The target is a YCII-related domain-containing protein from Pseudomonadota, and the sequence used here may be a single domain of it. The binder is a 125-residue nanobody, numbered sequentially along its chain and not by an antibody scheme. All structures and binding outcomes below come from computational prediction, not measurement.

Target sequence: MLYAVLFTDNLQSASARGRLMPEHLAFLHAHREHIQAAGPLLETSNEQSAGGLWLVEADSADRVLQLVHDDPFWPSGLRESFRILQWRQVFVRDSNGSIA

Starting nanobody sequence: EVQLLESGGGLVQPGGSLRLSCAASGRTSSDIDMGWFRQAPGKGREFVATITSVRETTYYGDSVKGRFTISRDNSKNTAYLQMNSLRAEDTAVYYCAAQDPYYAPRFTPESYDYWGQGTQVTVSS

The two are predicted to dock like this:
């Protein structure tokens, strides 16, 4: 089942991001069978940080919740908030042009 | 649907201790974030404590930090609030509350979806 996780970041913690980035990237890599994509969001108008987004494949929302809590960015306080949403894809472009 | 039932309120002397319980039904306590709010006469509901379903991370209001401890026993679908070093200003109706764990914990009454009926705690000499 596919989930989207929306994060907002604590702006007062920006300096800690560089210190924790290696552990964060190692965490993402270790869980790559679930975390299909992850990255920062930016404001379109000025490219300032606007939080983050994950795309997660998991058997349950509880598995996604465990991943959020296990990411170094969460217990460190870099994330201000999160919201776990089920993503029901109505349209997905076929990567090879096939219709299932 | 979650139903919450508080117990353990009562009269206690200043400096005393009391333990509140909140039994959950309808969902297991491991599936929800559980917490406590309190309301003194003429005041709004004040955040007291919350414990997350995952990792059992705890959060406390500034006025109770160091004196109160929230915990949970998922085998009993129950959250507990251990209140030590009680003061007159802790006198209030204490409400158990719960919220969906798929959001980060929030500390305002509006962010909580389920509420108990409340239990009175009175700290009086």
């Amino acid at each position: 089942m596919l989930y989207a996780v929306l994060f907002t970041d604590n702006l007062q913690s920006a300096s800690a991001r560089g210190r924790l980035m290696p552990e964060h990237l190692a965490f993402l890599h270790a869980h790559r069978e679930h975390i299909q994509a992850a990255g920062p969001l930016l404001e379109t108008s000025n490219e300032q940080s606007a939080g983050g987004l994950w795309l997660v494949e998991a058997d349950s929302a509880d598995r996604v919740l465990q991943l959020v809590h296990d990411d170094p960015f969460w217990p460190s306080g870099l994330r201000e908030s999160f919201r776990i949403l089920q993503w029901r894809q109505v349209f997905v472009r076929d990567s090879n042009g096939s219709i299932a | 649907e979650v139903q919450l039932l508080e117990s353990g309120g009562g009269l206690v002397q200043p400096g005393g201790s009391l333990r509140l319980s909140c039994a959950a039904s309808g969902r297991t306590s491991s599936d929800i974030d559980m917490g406590w709010f309190r309301q003194a006469p003429g005041k709004g509901r004040e955040f007291v404590a919350t414990i997350t379903s995952v990792r059992e991370t705890t959060y406390y209001g500034d006025s109770v930090k160091g004196r109160f401890t929230i915990s949970r026993d998922n085998s009993k679908n129950t959250a507990y609030l251990q209140m030590n070093s009680l003061r007159a200003e802790d006198t209030a109706v204490y409400y158990c509350a719960a919220q969906d764990p798929y959001y980060a914990p929030r500390f305002t009454p509006e962010s909580y979806d389920y509420w108990g009926q409340g239990t009175q705690v009175t700290v009086s000499s």

The site on the target combines a helical surface, including Ala61, Asp62, Leu65, His69, Asp70 and Trp74, with a strand running from Glu80 to Ile84. In the starting design, the binder's CDR2 places Val54 against Leu65, Gln66 and His69, while Arg55 forms a salt bridge with Asp70. In CDR3, Tyr102 rests on Ala61, Asp62, Leu65 and Ile84 and hydrogen-bonds to Asp62. The backbones of Tyr102 and Ala104 pair with those of target Ile84 and Phe82, respectively. Each design is built on and compared with the reference, meaning the best design so far.

Design 1 changes Tyr103 to Asp, Ala104 to Phe and Pro105 to Ala in CDR3, and is predicted to strengthen binding. Asp103 replaces a hydrogen bond to target Arg83 with a salt bridge. Phe104 keeps the backbone pairing and sets a larger, aromatic side chain against Trp74 and Phe82, while Ala105 only grazes the strand. Binder Arg106 gains packing on Trp74 and hydrogen bonds to the backbones of Trp74 and Arg79. An unfavorable approach of binder Asp31 to target Asp62 disappears, as does some packing on His69 and Leu65. No single change can take the credit, and all three carry forward in the new reference.

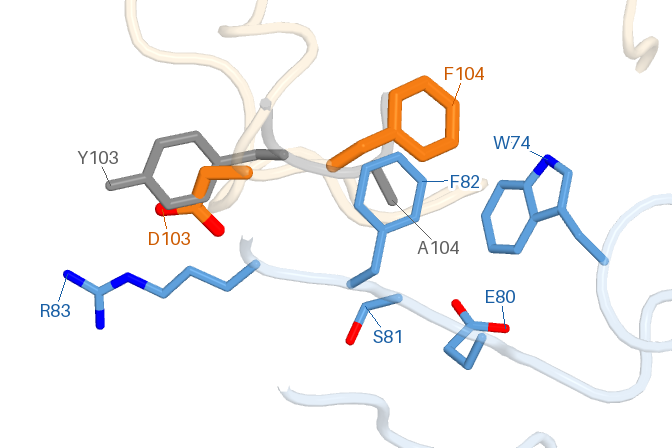
Ala104 to Phe and Tyr103 to Asp near target Trp74, Phe82 and Arg83, with old side chains gray, new ones orange and target residues blue. Here and below, any dashes link polar atoms that lie close in one sampled model; the text goes by what most predictions agree on, which may be fewer bonds.

Design 2 changes Pro101 to Lys, which is expected to help. The proline only brushes target Leu65 and Phe82, whereas the lysine packs on Leu65 and forms a salt bridge with Asp62. Its hydrocarbon stem and charged tip appear well matched to a nonpolar patch beside an acid. Binder Val54 loses contact with Gln66, but this design becomes the reference.

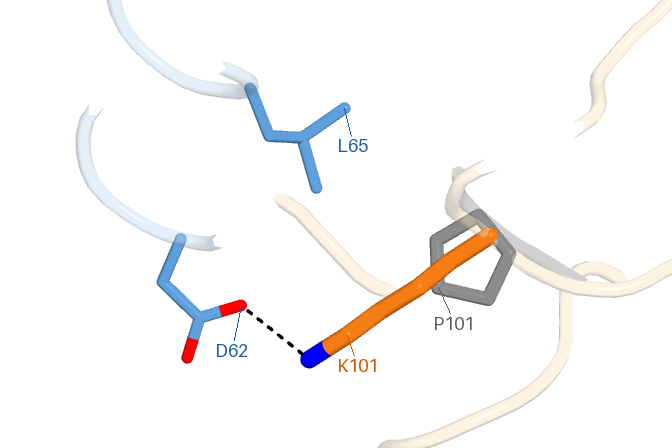
Pro101 to Lys beside target Asp62 and Leu65.

Design 3, with Phe104 to Met, is less likely to bind, by the model. Methionine keeps both the packing on target Trp74 and Phe82 and the backbone pairing. The contacts therefore do not explain the loss, although a flexible chain may fit these aromatic neighbors less well than a flat ring. Phe104 stays.

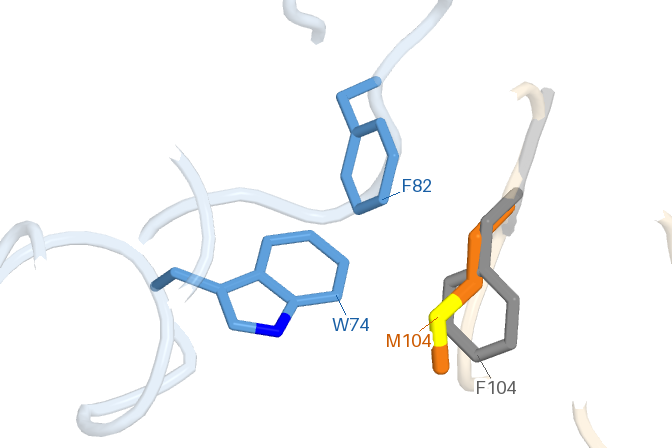
Phe104 to Met with target Trp74 and Phe82.

Design 4 combines Lys101 to Ser, Phe104 to Leu and Arg106 to Glu, for a large predicted loss. The model cannot place this binder reliably, so its contacts are unknown. The changes remove the charge that pairs with target Asp62, the ring beside Trp74 and the arginine's hydrogen-bond donors. Their effects cannot be separated, and none is kept.

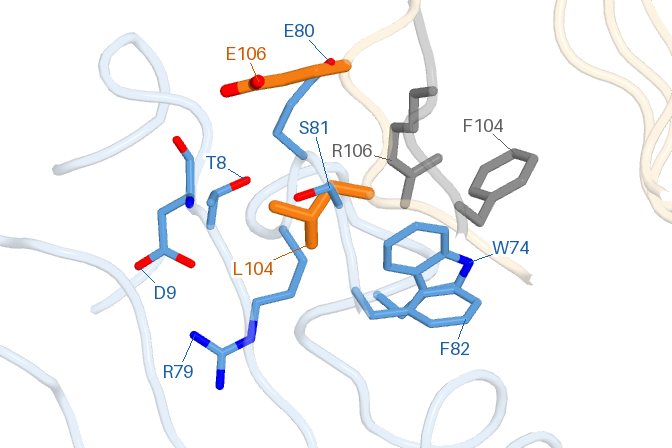
Phe104 to Leu and Arg106 to Glu, overlaid on the earlier pose near target Trp74, Arg79, Glu80 and Phe82.

Design 5 changes Gln99 to Ile and Ser111 to Ala, and is expected to hurt binding. Neither CDR3 position touches the target consistently, before or after. An effect on loop shape is possible, but the contacts offer no explanation. The reference is unchanged.

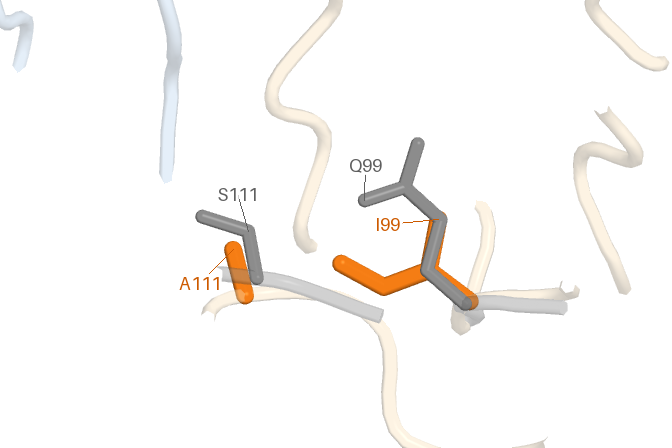
Gln99 to Ile and Ser111 to Ala, with no target residue near enough to draw.

In design 6, Ala105 to Tyr is predicted to weaken binding sharply. Alanine makes only glancing contact with target Glu80 and Ser81, while tyrosine packs on Ser81. The added contact brings no benefit, perhaps because bulk here disturbs how the loop lies along the strand. Alanine is retained.

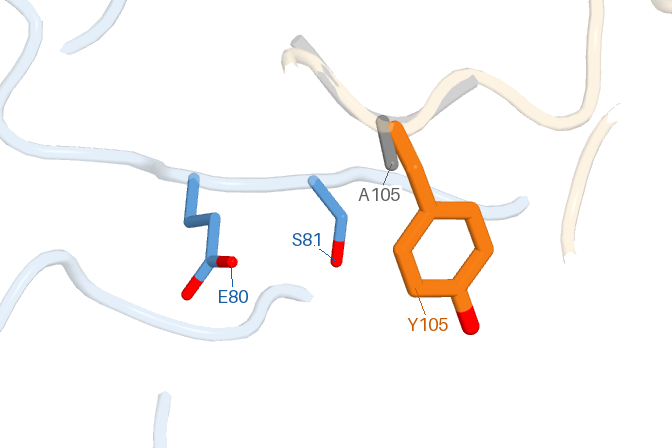
Ala105 to Tyr next to target Glu80 and Ser81.

Design 7 changes Phe104 to Leu alone and gives a large predicted loss. Like methionine, leucine preserves the backbone pairing and still touches target Trp74 and Phe82. Together these results suggest that hydrophobicity is not enough and that the shape of the aromatic ring matters. The change is dropped.

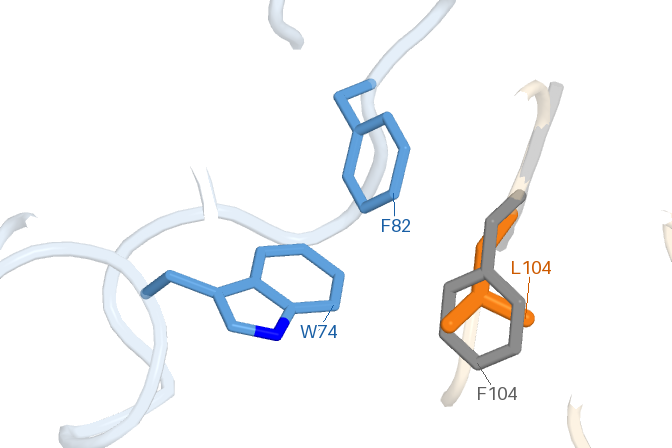
Phe104 to Leu with target Trp74 and Phe82.

With Ala105 to Leu, design 8 is much less likely to bind, by the model. Leucine packs on target Ser81, as tyrosine does, and binder Arg106 loses its hydrogen bond to the Arg79 backbone. Since both aromatic and aliphatic bulk fare poorly, position 105 probably needs to stay small. The reference keeps Ala105.

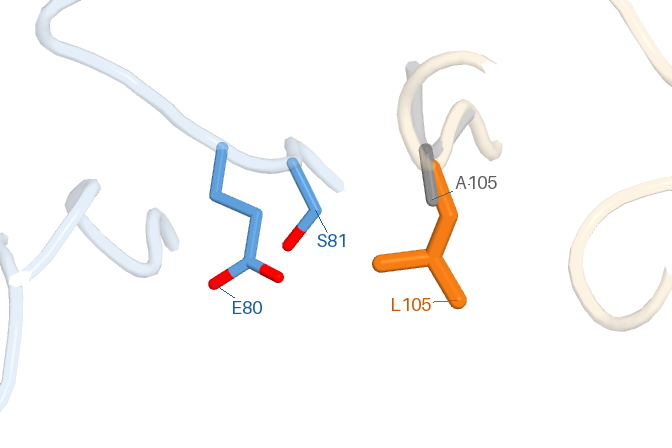
Ala105 to Leu next to target Glu80 and Ser81.

Design 9 changes Val54 to Ile, Tyr102 to Lys and Phe104 to Tyr, which together are expected to hurt greatly. No dependable binding pose emerges. Removing the Tyr102 ring from target Ala61, Asp62, Leu65 and Ile84 is a plausible cause, but the other changes may contribute. The design is set aside.

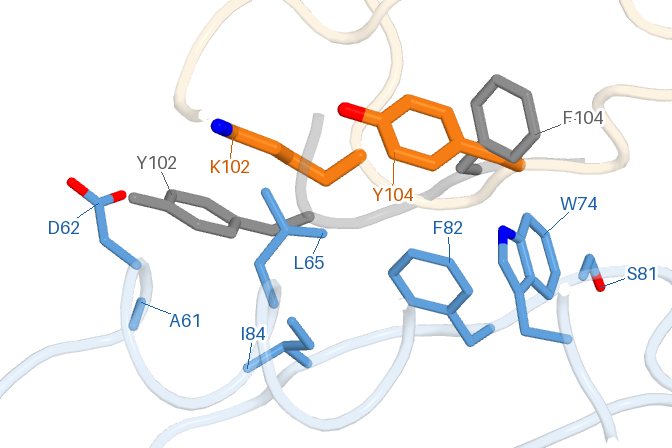
Tyr102 to Lys and Phe104 to Tyr near target Asp62, Leu65, Trp74, Phe82 and Ile84.

Design 10, with Phe107 to Met, leaves predicted binding about the same. Phenylalanine has only slight contact with target Glu80, and methionine hydrogen-bonds to that residue through its backbone. Such a bond needs no particular side chain, which may explain the tolerance. The reference stands.

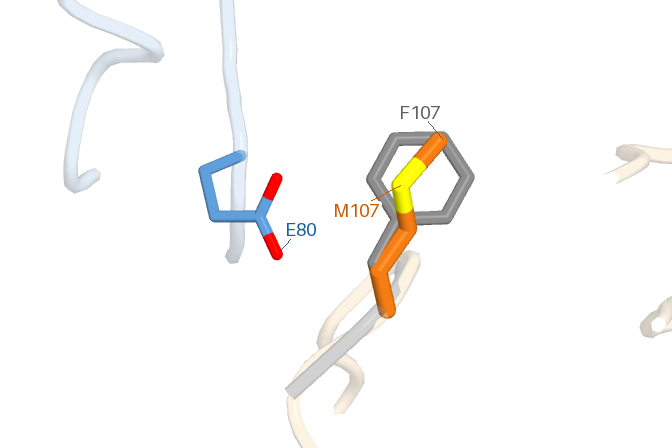
Phe107 to Met beside target Glu80.

Design 11 pairs Arg106 to Trp with Phe107 to Lys and is predicted to have little net effect. Trp106 gives up the arginine's contacts with target Trp74 and Arg79, but keeps the backbone pairing with Glu80 and packs against it. Binder Tyr59 gains packing on Trp74, while Lys107 only skims Glu80. The new packing may offset the lost hydrogen bonds. Neither change is adopted.

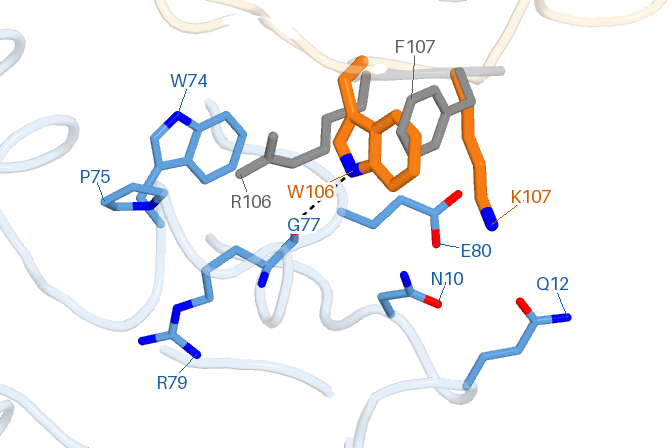
Arg106 to Trp and Phe107 to Lys near target Trp74, Arg79 and Glu80.

Design 12 changes Lys101 to Met, Tyr102 to Asp and Phe107 to Asn, and is predicted to weaken binding severely. Its placement on the target is uncertain. In the reference pose, these changes would remove the salt bridge to target Asp62 and put an acid beside it in place of the tyrosine ring. That is a likely but unisolated cause, and the design is discarded.

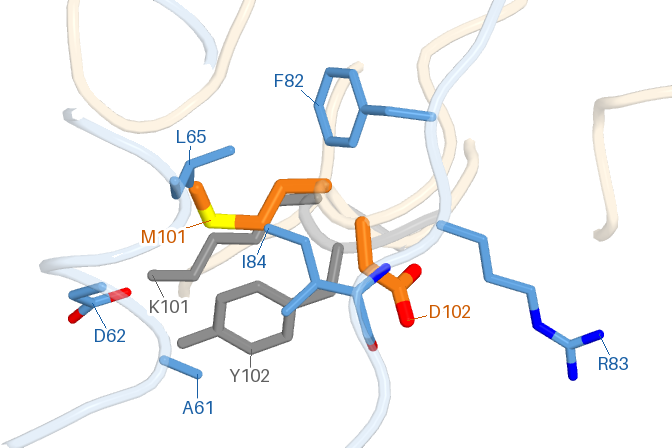
Tyr102 to Asp and Lys101 to Met, overlaid on the earlier pose near target Ala61, Asp62, Leu65 and Ile84.

Design 13 changes Thr52 to Ser and Glu56 to Gly in CDR2, for a predicted gain. Position 52 stays in marginal contact with target His69, and position 56 has no stable contact in either form. Farther away, binder Phe107 now packs on Glu80. The smaller residues may let the binder settle differently, but the local contacts do not account for the gain. Both changes enter the new reference.

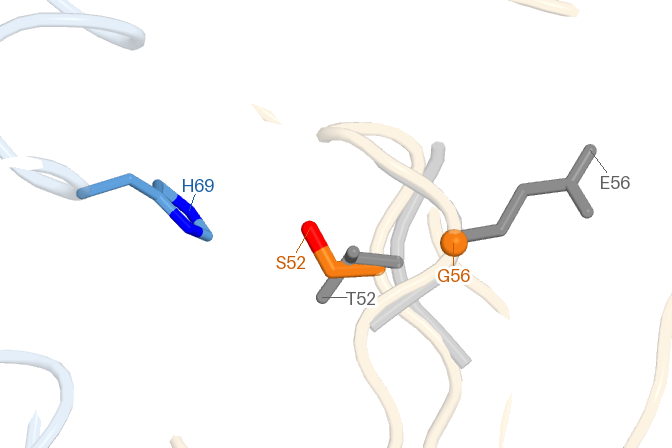
Thr52 to Ser and Glu56 to Gly near target His69.

In design 14, Arg106 to Ile is expected to hurt substantially. The reference arginine packs on target Trp74 and Glu80 and hydrogen-bonds to the backbones of Trp74 and Arg79. A short, branched, nonpolar side chain cannot supply those bonds, and the model finds no reliable pose. Arg106 is kept.

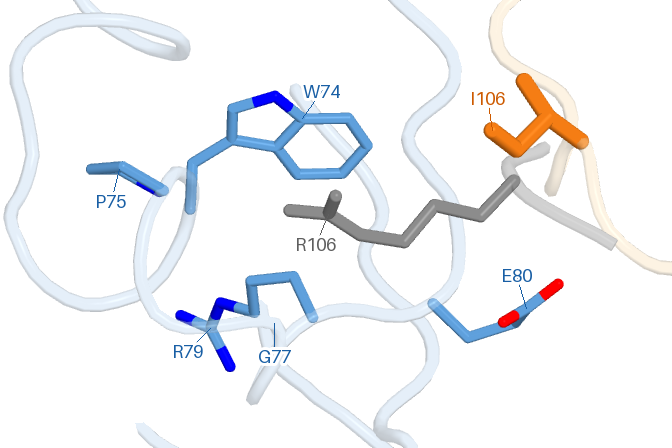
Arg106 to Ile, overlaid on the earlier pose near target Trp74, Arg79 and Glu80.

Design 15, with Arg106 to Asn, also gives a large predicted loss. Asparagine retains only a light contact with target Glu80, and binder Phe107 and Thr108 lose hydrogen bonds to that residue. Polarity alone is evidently insufficient. Given that tryptophan is tolerated alongside Lys107, this position may need a side chain with long reach or a broad surface. The reference is unchanged.

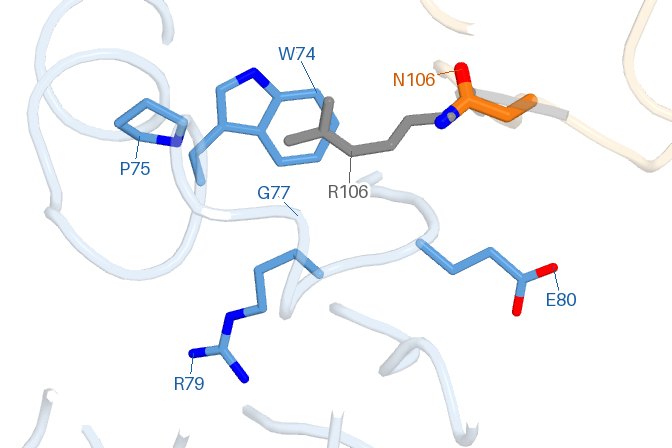
Arg106 to Asn near target Trp74, Arg79 and Glu80.

Design 16 changes Arg55 to Ser and is less likely to bind, by the model. The salt bridge to target Asp70 disappears, and serine makes no lasting contact in its place. This supports a long, positively charged residue here, so Arg55 stays.

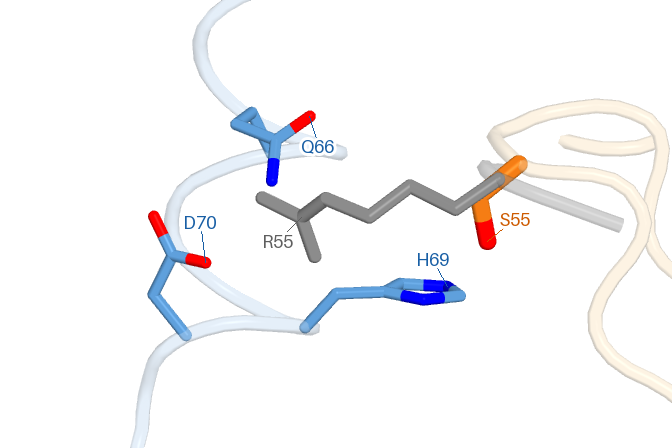
Arg55 to Ser near target Gln66, His69 and Asp70.

Design 17 changes Phe104 to Ala and Thr108 to Lys, and is predicted to weaken binding. Ala104 holds on to target Phe82 but no longer reaches Trp74. Lys108 packs on Glu80 without the threonine's hydrogen bonds and forms no salt bridge despite the opposite charges. Binder Phe107 also loses its packing on Glu80. Either change could be responsible, and neither is kept.

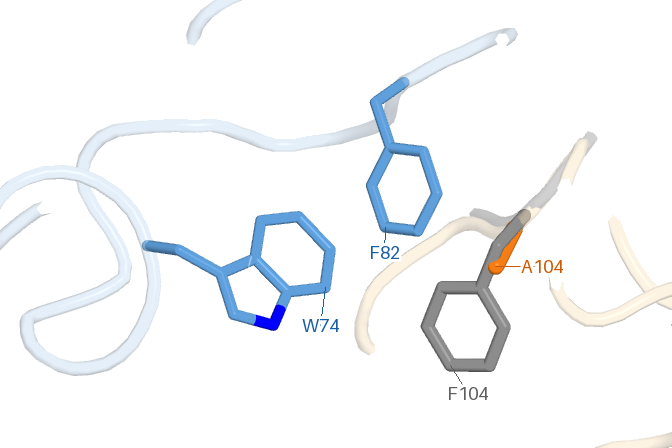
Phe104 to Ala with target Trp74 and Phe82.

Design 18 combines Arg55 to Tyr, Tyr102 to Arg and Arg106 to Trp, and is far less likely to bind, by the model. The predicted complex is too uncertain to assign contacts. The changes remove the charge facing target Asp70, the ring on Leu65 and the side-chain bonds to the Trp74 and Arg79 backbones, so the loss cannot be traced to one. The reference stands.

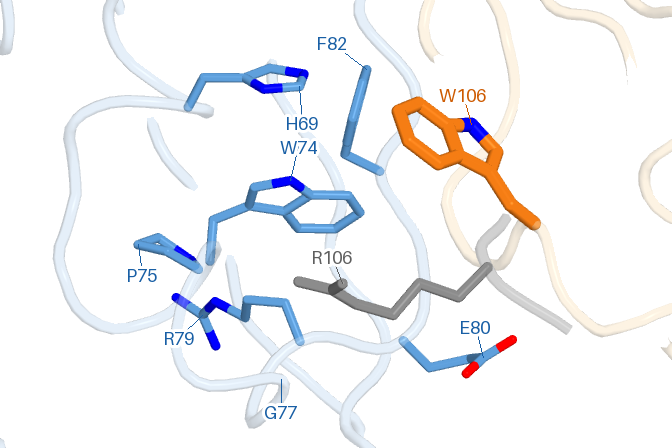
Arg106 to Trp, overlaid on the earlier pose near target Trp74, Arg79 and Glu80.

The best design overall is design 13, which carries Ser52, Gly56, Lys101, Asp103, Phe104 and Ala105. It is predicted to bind far better than the starting nanobody. Its interface is modelled with confidence and also includes a hydrogen bond from binder Tyr59 to target Trp74.

Final nanobody sequence: EVQLLESGGGLVQPGGSLRLSCAASGRTSSDIDMGWFRQAPGKGREFVATISSVRGTTYYGDSVKGRFTISRDNSKNTAYLQMNSLRAEDTAVYYCAAQDKYDFARFTPESYDYWGQGTQVTVSS

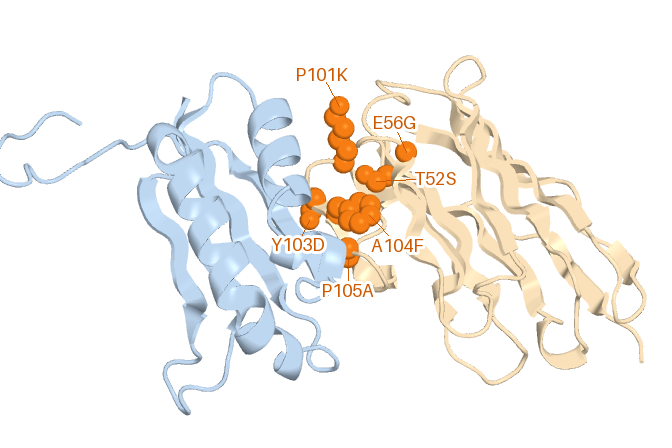
The final complex, with the target pale blue, the binder pale orange and side chains that differ from the start as orange spheres.

For this target, the predictions favor a CDR3 that pairs its backbone with target Ile84, Phe82 and Glu80, flanked by complementary charges. Binder Lys101 facing Asp62 and Arg55 facing Asp70 are each supported by a single change, while Asp103 facing Arg83 is supported only as part of a group. Position 104 favors phenylalanine against Trp74 and Phe82, and position 105 favors a small residue. Position 106 is well served by arginine, with tryptophan tolerated in one combination. Tyr102 on the Leu65 surface and Thr108 at Glu80 appear worth keeping, although neither is tested alone, whereas position 107 is more permissive. The predictions argue against aliphatic replacements at 104, bulk at 105, short side chains at 106 and, less directly, charged residues at 102.